# Fitting a minibinder to a phage transglycosylase domain

How can a small helical protein grip a surface that mixes oily side chains, exposed backbone and charged groups? Nonpolar surfaces favor burial, while polar groups need new partners for the water they give up. Such a site lies on transglycosylase SLT domain 1 from an uncultured Caudovirales phage.

Target: MPAHTEAATRGDCPQHHAILKRYGLPPKIFGPIAYRESRCSFTSISAIRKSTGRPDVGLLQIQGSWKTVTHRVCRLKPNENHIVALTRPDCQLRVAAYLYADGKGLGHWRATSGTHG

Starting binder, 74 residues: SIEKLEDKIDNIVTRILQKFKKKGIDITGIKNADDELKEVMKDKGISSSINVEDFSIKEKDLDEFVKELIKLLQ

Here is the predicted structure of the unmutated complex.
Amino acid sequence: MPAHTEAATRGDCPQHHAILKRYGLPPKIFGPIAYRESRCSFTSISAIRKSTGRPDVGLLQIQGSWKTVTHRVCRLKPNENHIVALTRPDCQLRVAAYLYADGKGLGHWRATSGTHG
Amino acid sequence: SIEKLEDKIDNIVTRILQKFKKKGIDITGIKNADDELKEVMKDKGISSSINVEDFSIKEKDLDEFVKELIKLLQ
């Protein structure tokens, strides 16, 4: 298939809608967020944040500062690295679902959730 | 001190993953290699070290380490 610019795509990652739904993440909400955060890629790894020394990781750009949450939610062994784990779709989406349910909801994705410009 | 070591390890792990991605390695598929990756990192002194306060890795040495990791994951 010929290469195509990201600017011409749908902007809601339809290839990921089924897995988002499986983890309780409504695709109508999280599809566009995933597009804006990572251009639909589970392998997206941001620059290291100066404030935390860690990147944002994956489809939904989960902050690497969520070390304890990621270990608990993904049931990581004590010697497993949570940044590596966040590259896995199962761990990524479990953490995203946890954050979505934590009282802040879409506040964890404020810039990309379409709540304001 | 343990938190500072963990920060350095997380930084190095991040740089390794960024290099994997740049080389076209599918990092979403390395779940089964998690223990091997951690073992290689421990063997090279990335996860713990006798001299961790001044720990740093030259970019050339990191590149060679990544080449070895790729071979182990194949």

All structures and binding outcomes here are computed, not measured. Each variant mutates the binder and is compared with the working design, the best so far.

## 1. Position 11

Problem: What does glutamine in place of Asn11 do?

Solution: It is predicted to stabilize the complex, and this variant becomes the working design. On the binder's first helix, asparagine only grazes target Ile48. Glutamine packs against it, probably because its extra methylene extends its reach.

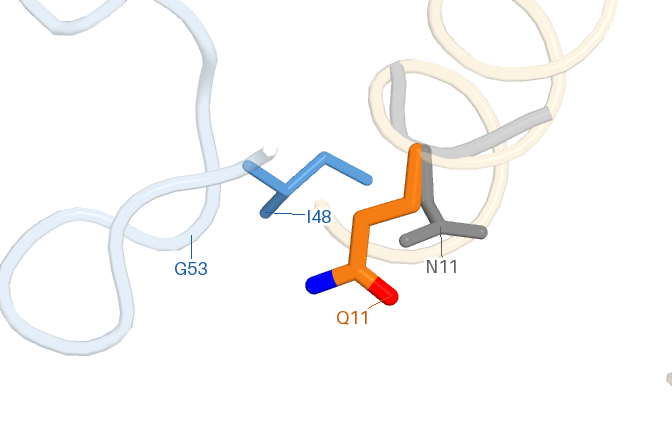
Glutamine replacing Asn11 near target Ile48 and Gly53, with the old side chain gray, the new one orange and target residues blue. Throughout, dashed lines are the polar contacts of just the one model drawn; the description keeps to bonds found in a majority of the models.

## 2. Positions 10, 14 and 21

Problem: What follows from tryptophan in place of Asp10, tyrosine in place of Thr14 and threonine in place of Lys21?

Solution: The trio is predicted to destabilize the complex severely and is dropped. In helix 1, Asp10 normally pairs with target Arg54 and hydrogen-bonds to Asn81, Thr14 rests against Ile48 and Pro55, and Lys21 bonds to the target's Thr43 backbone. No reliable binding arrangement emerges; lost charge and added bulk are both plausible causes.

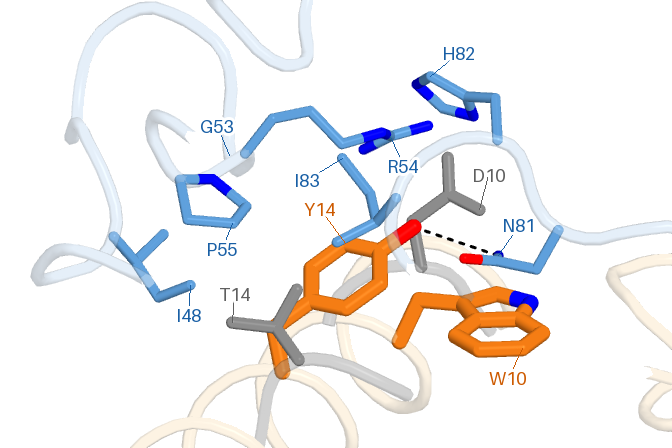
Tryptophan at 10 and tyrosine at 14, with target Ile48, Arg54, Pro55 and Asn81.

## 3. Position 28

Problem: How does aspartate in place of Thr28 fare?

Solution: The predicted complex is destabilized, so threonine stays. This loop residue lies against target Phe42 and Thr43. The variant's placement is uncertain, but a carboxylate may be costly to shield from water there.

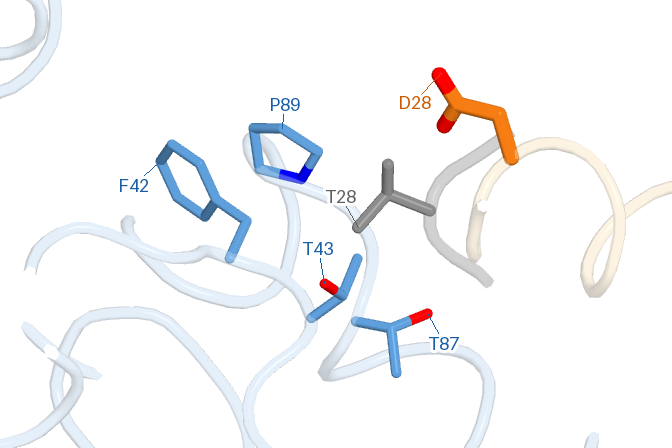
Aspartate replacing Thr28 near target Phe42 and Thr43.

## 4. Positions 7, 21 and 27

Problem: What about arginine in place of Asp7, glutamate in place of Lys21 and valine in place of Ile27?

Solution: Predicted stability hardly changes, and none is kept. Arg7 trades a salt bridge with target Arg54 for like-charge proximity, but contacts Gly53 and bonds to the Thr52 backbone. Glu21 shifts from target Thr43 to Ser44 and the Ile45 backbone. The smaller loop residue Val27 loses target Thr43 and only brushes Thr87. With binder Gln11 also gaining a bond to the Gly53 backbone, gains may offset losses.

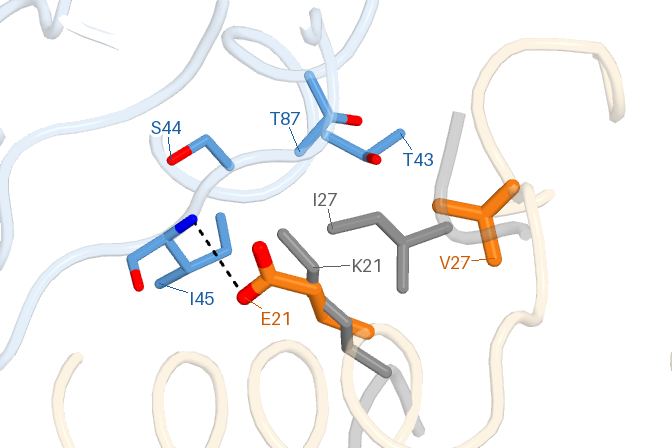
Glutamate at 21 and valine at 27, with target Thr43, Ser44, Ile45 and Thr87.

## 5. Positions 14 and 21

Problem: What comes of proline in place of Thr14 and arginine in place of Lys21?

Solution: Strong destabilization is predicted, and the pair is discarded. The model cannot confirm the former contacts with target Ile48, Pro55 and Thr43. Proline lacks the backbone NH that a helix needs, making it the likelier, though unproven, cause.

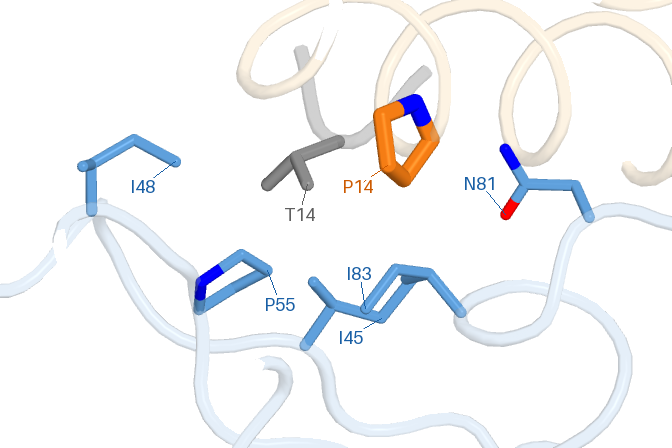
Proline replacing Thr14 near target Ile48 and Pro55.

## 6. Positions 7 and 10

Problem: What happens with glutamate in place of Asp7 and lysine in place of Asp10?

Solution: These are predicted to destabilize the complex greatly and are not kept. Both aspartates form salt bridges with target Arg54. Glutamate preserves the charge, whereas lysine reverses it, so repulsion may explain why no dependable docking appears.

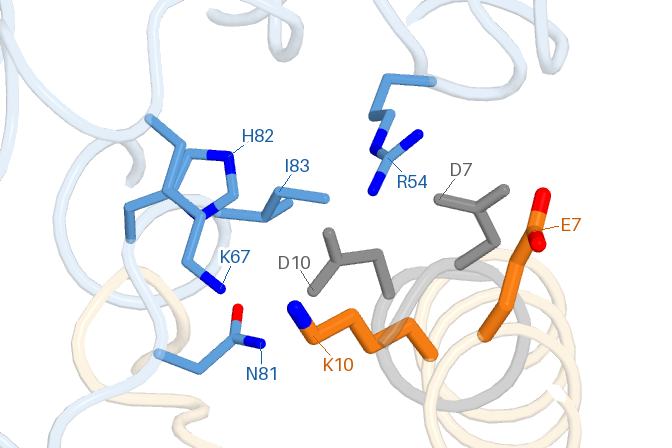
Glutamate at 7 and lysine at 10, overlaid on the earlier pose near target Arg54 and Lys67.

## 7. Position 34

Problem: What is the effect of tyrosine in place of Asp34?

Solution: A sharp predicted destabilization rules it out. Asp34, on helix 2, sits against target Glu80. The variant has no trustworthy placement, perhaps because an aromatic ring is too bulky beside this target loop.

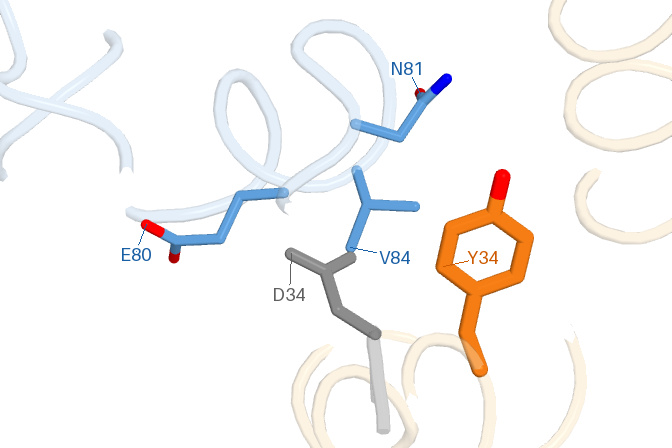
Tyrosine replacing Asp34 near target Glu80 and Asn81.

## 8. Positions 18, 34 and 38

Problem: How do arginine in place of Gln18, asparagine in place of Asp34 and glutamate in place of Lys38 combine?

Solution: They leave predicted stability about level and are set aside. In helix 1, Gln18 touches target Ile45 and bonds to the Ser46 backbone; Arg18 bonds to both backbones and packs along Ile45, Ser46 and Ala47. On helix 2, however, Asn34 loosens from target Glu80, and Glu38 loses lysine's bond to the Asn79 backbone. These effects may cancel.

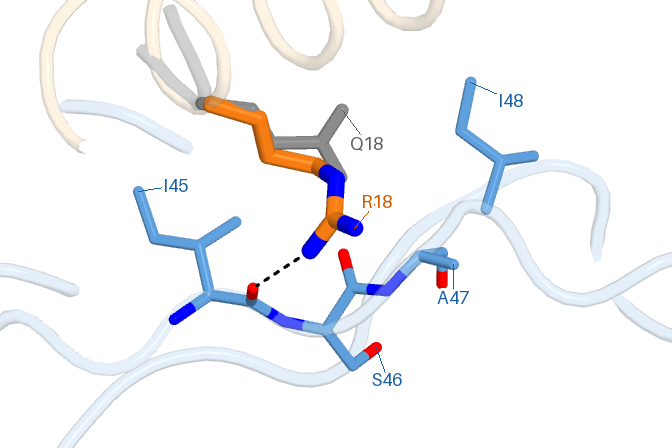
Arginine replacing Gln18 beside target Ile45, Ser46 and Ala47.

## 9. Position 13

Problem: What does arginine in place of Val13 bring?

Solution: It is predicted to destabilize the complex heavily, so valine remains. Val13 packs from helix 1 against target Asn81. A long, charged side chain may not fit that space, although the variant's docking is too uncertain to tell.

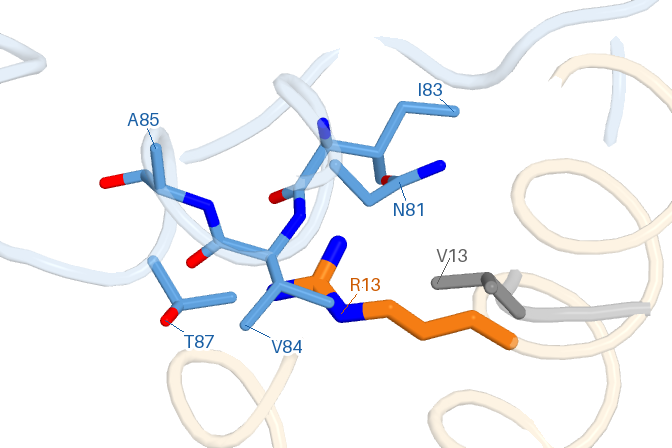
Arginine replacing Val13, overlaid on the earlier pose near target Asn81, Ile83 and Val84.

## 10. Position 34

Problem: And arginine in place of Asp34?

Solution: The complex is predicted to be greatly destabilized, and aspartate stays. A positive charge might seem suited to neighboring target Glu80, yet no convincing arrangement forms. As with tyrosine, size may be the obstacle.

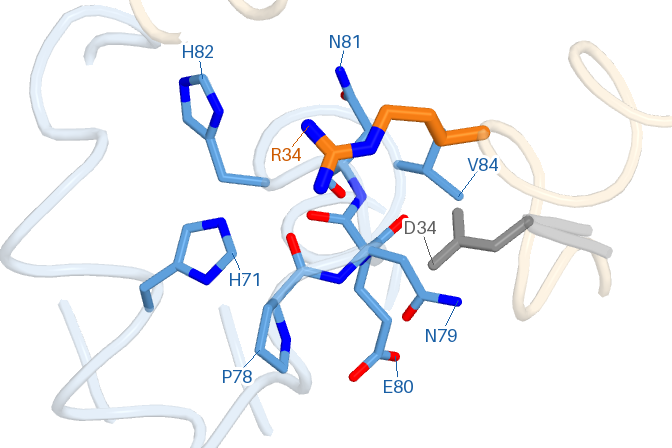
Arginine replacing Asp34, overlaid on the earlier pose near target Asn79, Glu80 and Asn81.

## 11. Positions 9, 11 and 34

Problem: What results from valine in place of Ile9, glutamate in place of Gln11 and glutamate in place of Asp34?

Solution: Together they destabilize the predicted complex and are dropped. Originally, Ile9 on helix 1 grazes target Asn81, Gln11 meets Ile48, and Asp34 meets Glu80. Charge beside oily Ile48 could be unfavorable, but the uncertain structure singles out no mutation.

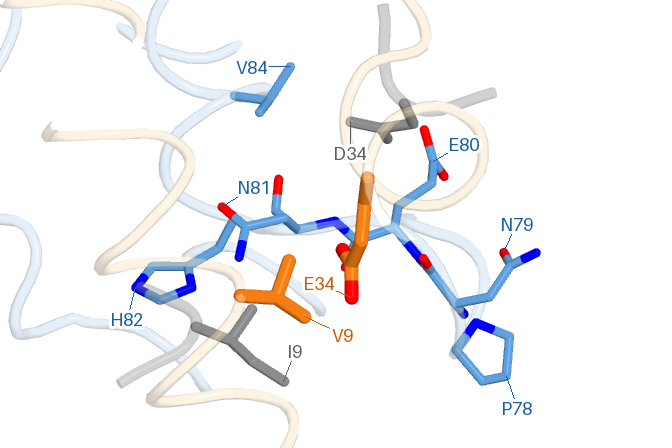
Valine at 9 and glutamate at 34, overlaid on the earlier pose near target Glu80 and Asn81.

## 12. Positions 28 and 34

Problem: What about lysine in place of Thr28 and serine in place of Asp34?

Solution: Predictions show a large destabilization, so neither is retained. Packing against target Phe42, Thr43 and Glu80 can no longer be established. Position 28 again receives a charge, but the shortened side chain at 34 could matter too.

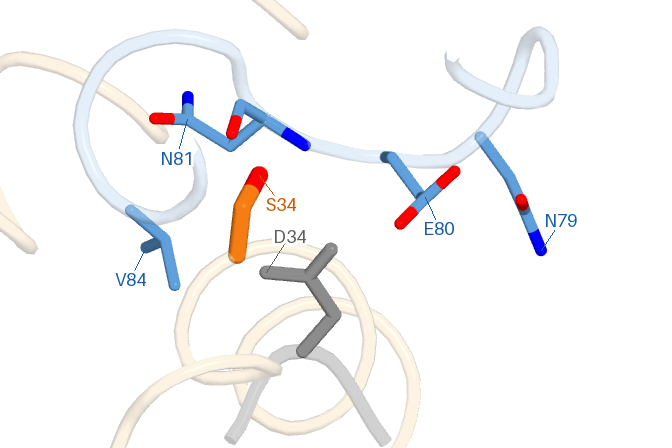
Serine replacing Asp34, overlaid on the earlier pose near target Glu80 and Asn81.

## 13. Positions 4, 18 and 33

Problem: What do glutamate in place of Lys4, arginine in place of Gln18 and isoleucine in place of Ala33 do?

Solution: They are predicted to stabilize the complex, and all enter the working design. Arg18 again adds a backbone bond and wider packing along target Ile45 to Ala47. Ile33, on helix 2, lightly touches Asn81 as well as Val84, while position 4 has no lasting target contact. Binder Asp10 also gains a salt bridge to target Lys67, and Asp34 a hydrogen bond to Asn81. Arg18 plausibly contributes, but is never tested alone.

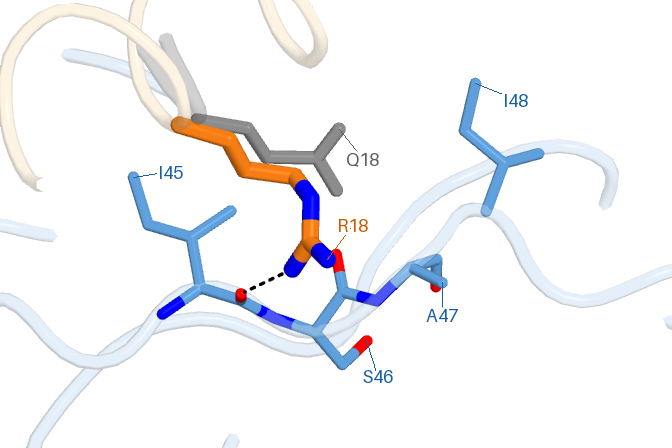
Arginine replacing Gln18, with target Ile45, Ser46, Ala47 and Ile48.

## 14. Position 34

Problem: How does histidine in place of Asp34 fare?

Solution: Marked destabilization is predicted, and it is discarded. Aspartate now packs against and hydrogen-bonds to target Asn81, whereas histidine contacts Asn79 instead. The ring apparently cannot reproduce that polar fit.

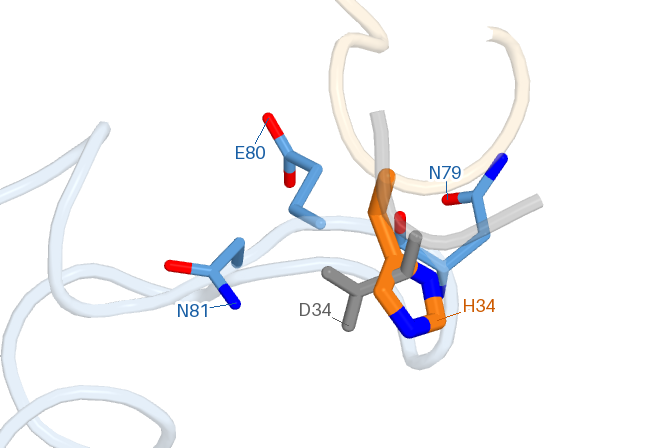
Histidine replacing Asp34 near target Asn79, Glu80 and Asn81.

## 15. Position 34

Problem: What changes with glutamate in place of Asp34?

Solution: Predicted stability is essentially unchanged, so aspartate stays. Glutamate preserves the packing and hydrogen bond with target Asn81, suggesting that one extra methylene is tolerable, though binder Asp10 loses its bridge to target Lys67.

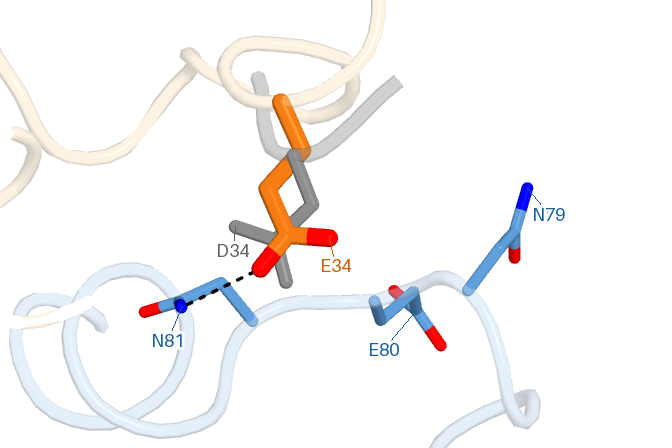
Glutamate replacing Asp34 near target Asn79, Glu80 and Asn81.

## 16. Positions 34 and 43

Problem: What follows from asparagine in place of both Asp34 and the binder's Asp43?

Solution: The pair is predicted to stabilize the complex and is carried forward. Asn34 keeps both interactions with target Asn81, while binder position 43, also on helix 2, has no persistent target contact. Removing negative charge near target Glu80 may help, but the contacts do not explain the gain.

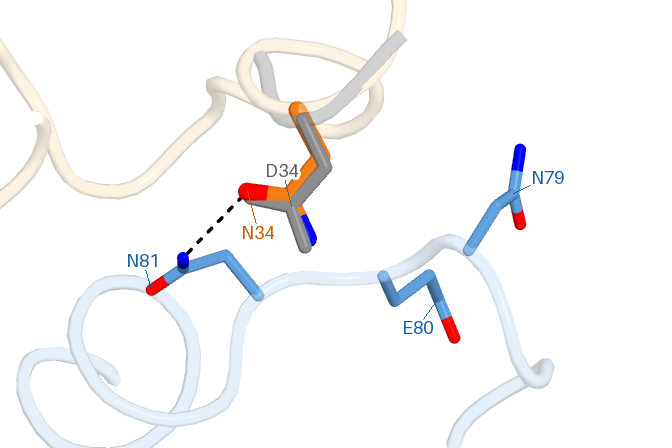
Asparagine replacing Asp34 near target Asn79, Glu80 and Asn81.

## 17. Position 65

Problem: What does leucine in place of Phe65 do?

Solution: Stabilization is predicted, and leucine joins the working design. Neither side chain on helix 3 steadily touches the target, so contacts offer no explanation. The binder's internal packing may be involved.

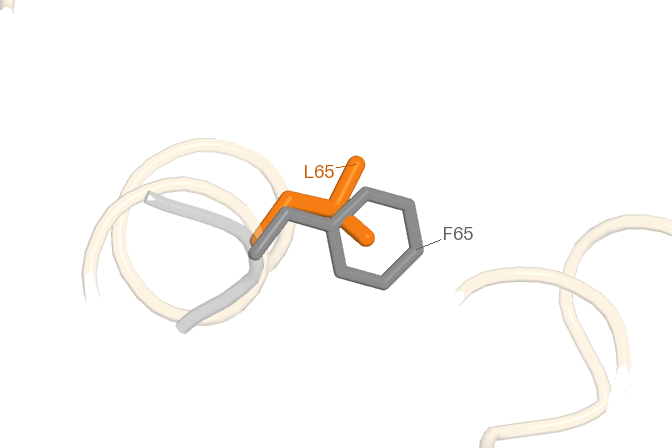
Leucine replacing Phe65, with no target residue close enough to draw.

## 18. Position 2

Problem: What about lysine in place of Ile2?

Solution: It makes little difference to predicted stability and is not adopted. This position at the start of helix 1 has no regular target partner with either side chain.

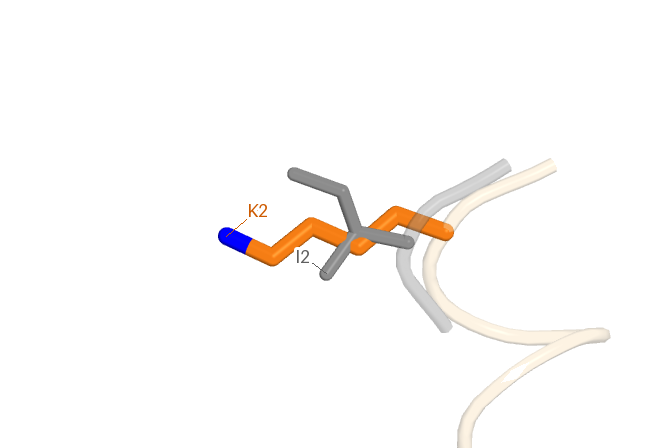
Lysine replacing Ile2, with no target residue close enough to draw.

## 19. Position 10

Problem: What comes of asparagine in place of Asp10?

Solution: It is predicted to destabilize the complex, so aspartate remains. Asp10 bridges target Arg54 and Lys67 and hydrogen-bonds to Asn81. Asparagine merely skims Arg54, Asn81 and His82. Since their shapes are similar, the negative charge is probably what matters.

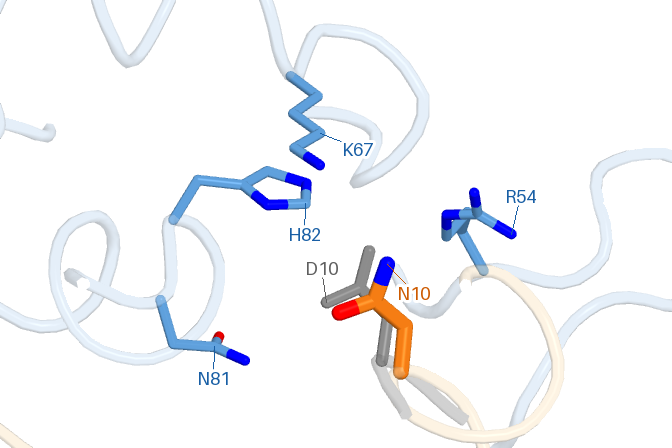
Asparagine replacing Asp10 near target Arg54, Lys67, Asn81 and His82.

## The resulting design

The best design is variant 17, carrying Glu4, Gln11, Arg18, Ile33, Asn34, Asn43 and Leu65. Its interface is confidently modelled, and its complex is predicted to be far more stable than the starting one.

Final binder: SIEELEDKIDQIVTRILRKFKKKGIDITGIKNINDELKEVMKNKGISSSINVEDFSIKEKDLDELVKELIKLLQ

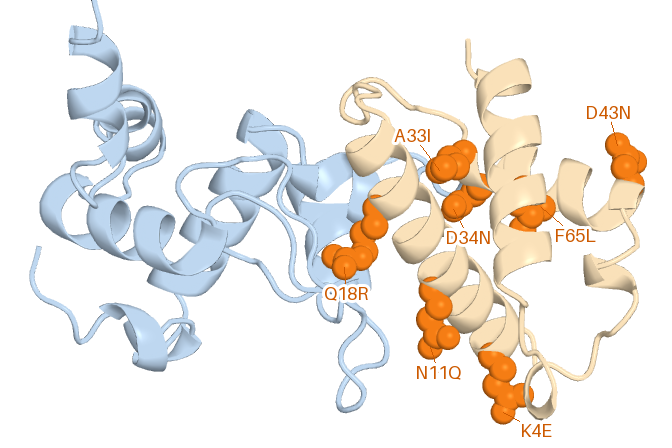
The final complex, with the target pale blue, the binder pale orange and side chains that differ from the start as orange spheres.

## What this target wants

The predictions favor a first helix with acidic residues facing target Arg54 and Lys67, especially Asp10, supported by Glu6 and Asp7. Further along, Gln11, Thr14 and Arg15 cover target Ile48, and nonpolar Leu17 meets Ile45, Ile83 and Val84. Long hydrogen-bond donors, Arg18 and Lys21, engage the backbone of the target loop spanning Thr43 to Ser46.

Binder Ile27 and Thr28 pack against target Thr87, while helix 2 meets Asn81 through Ile33 and Asn34, and Asn79 through Asp35. Position 34 favors a modestly sized amide or acid that can hydrogen-bond to Asn81.

The predictions argue against rings or arginine at 34, arginine at 13, aspartate at 28 and removing the negative charge at 10. Proline or tyrosine at 14 is also suspect, though each appears only alongside other mutations.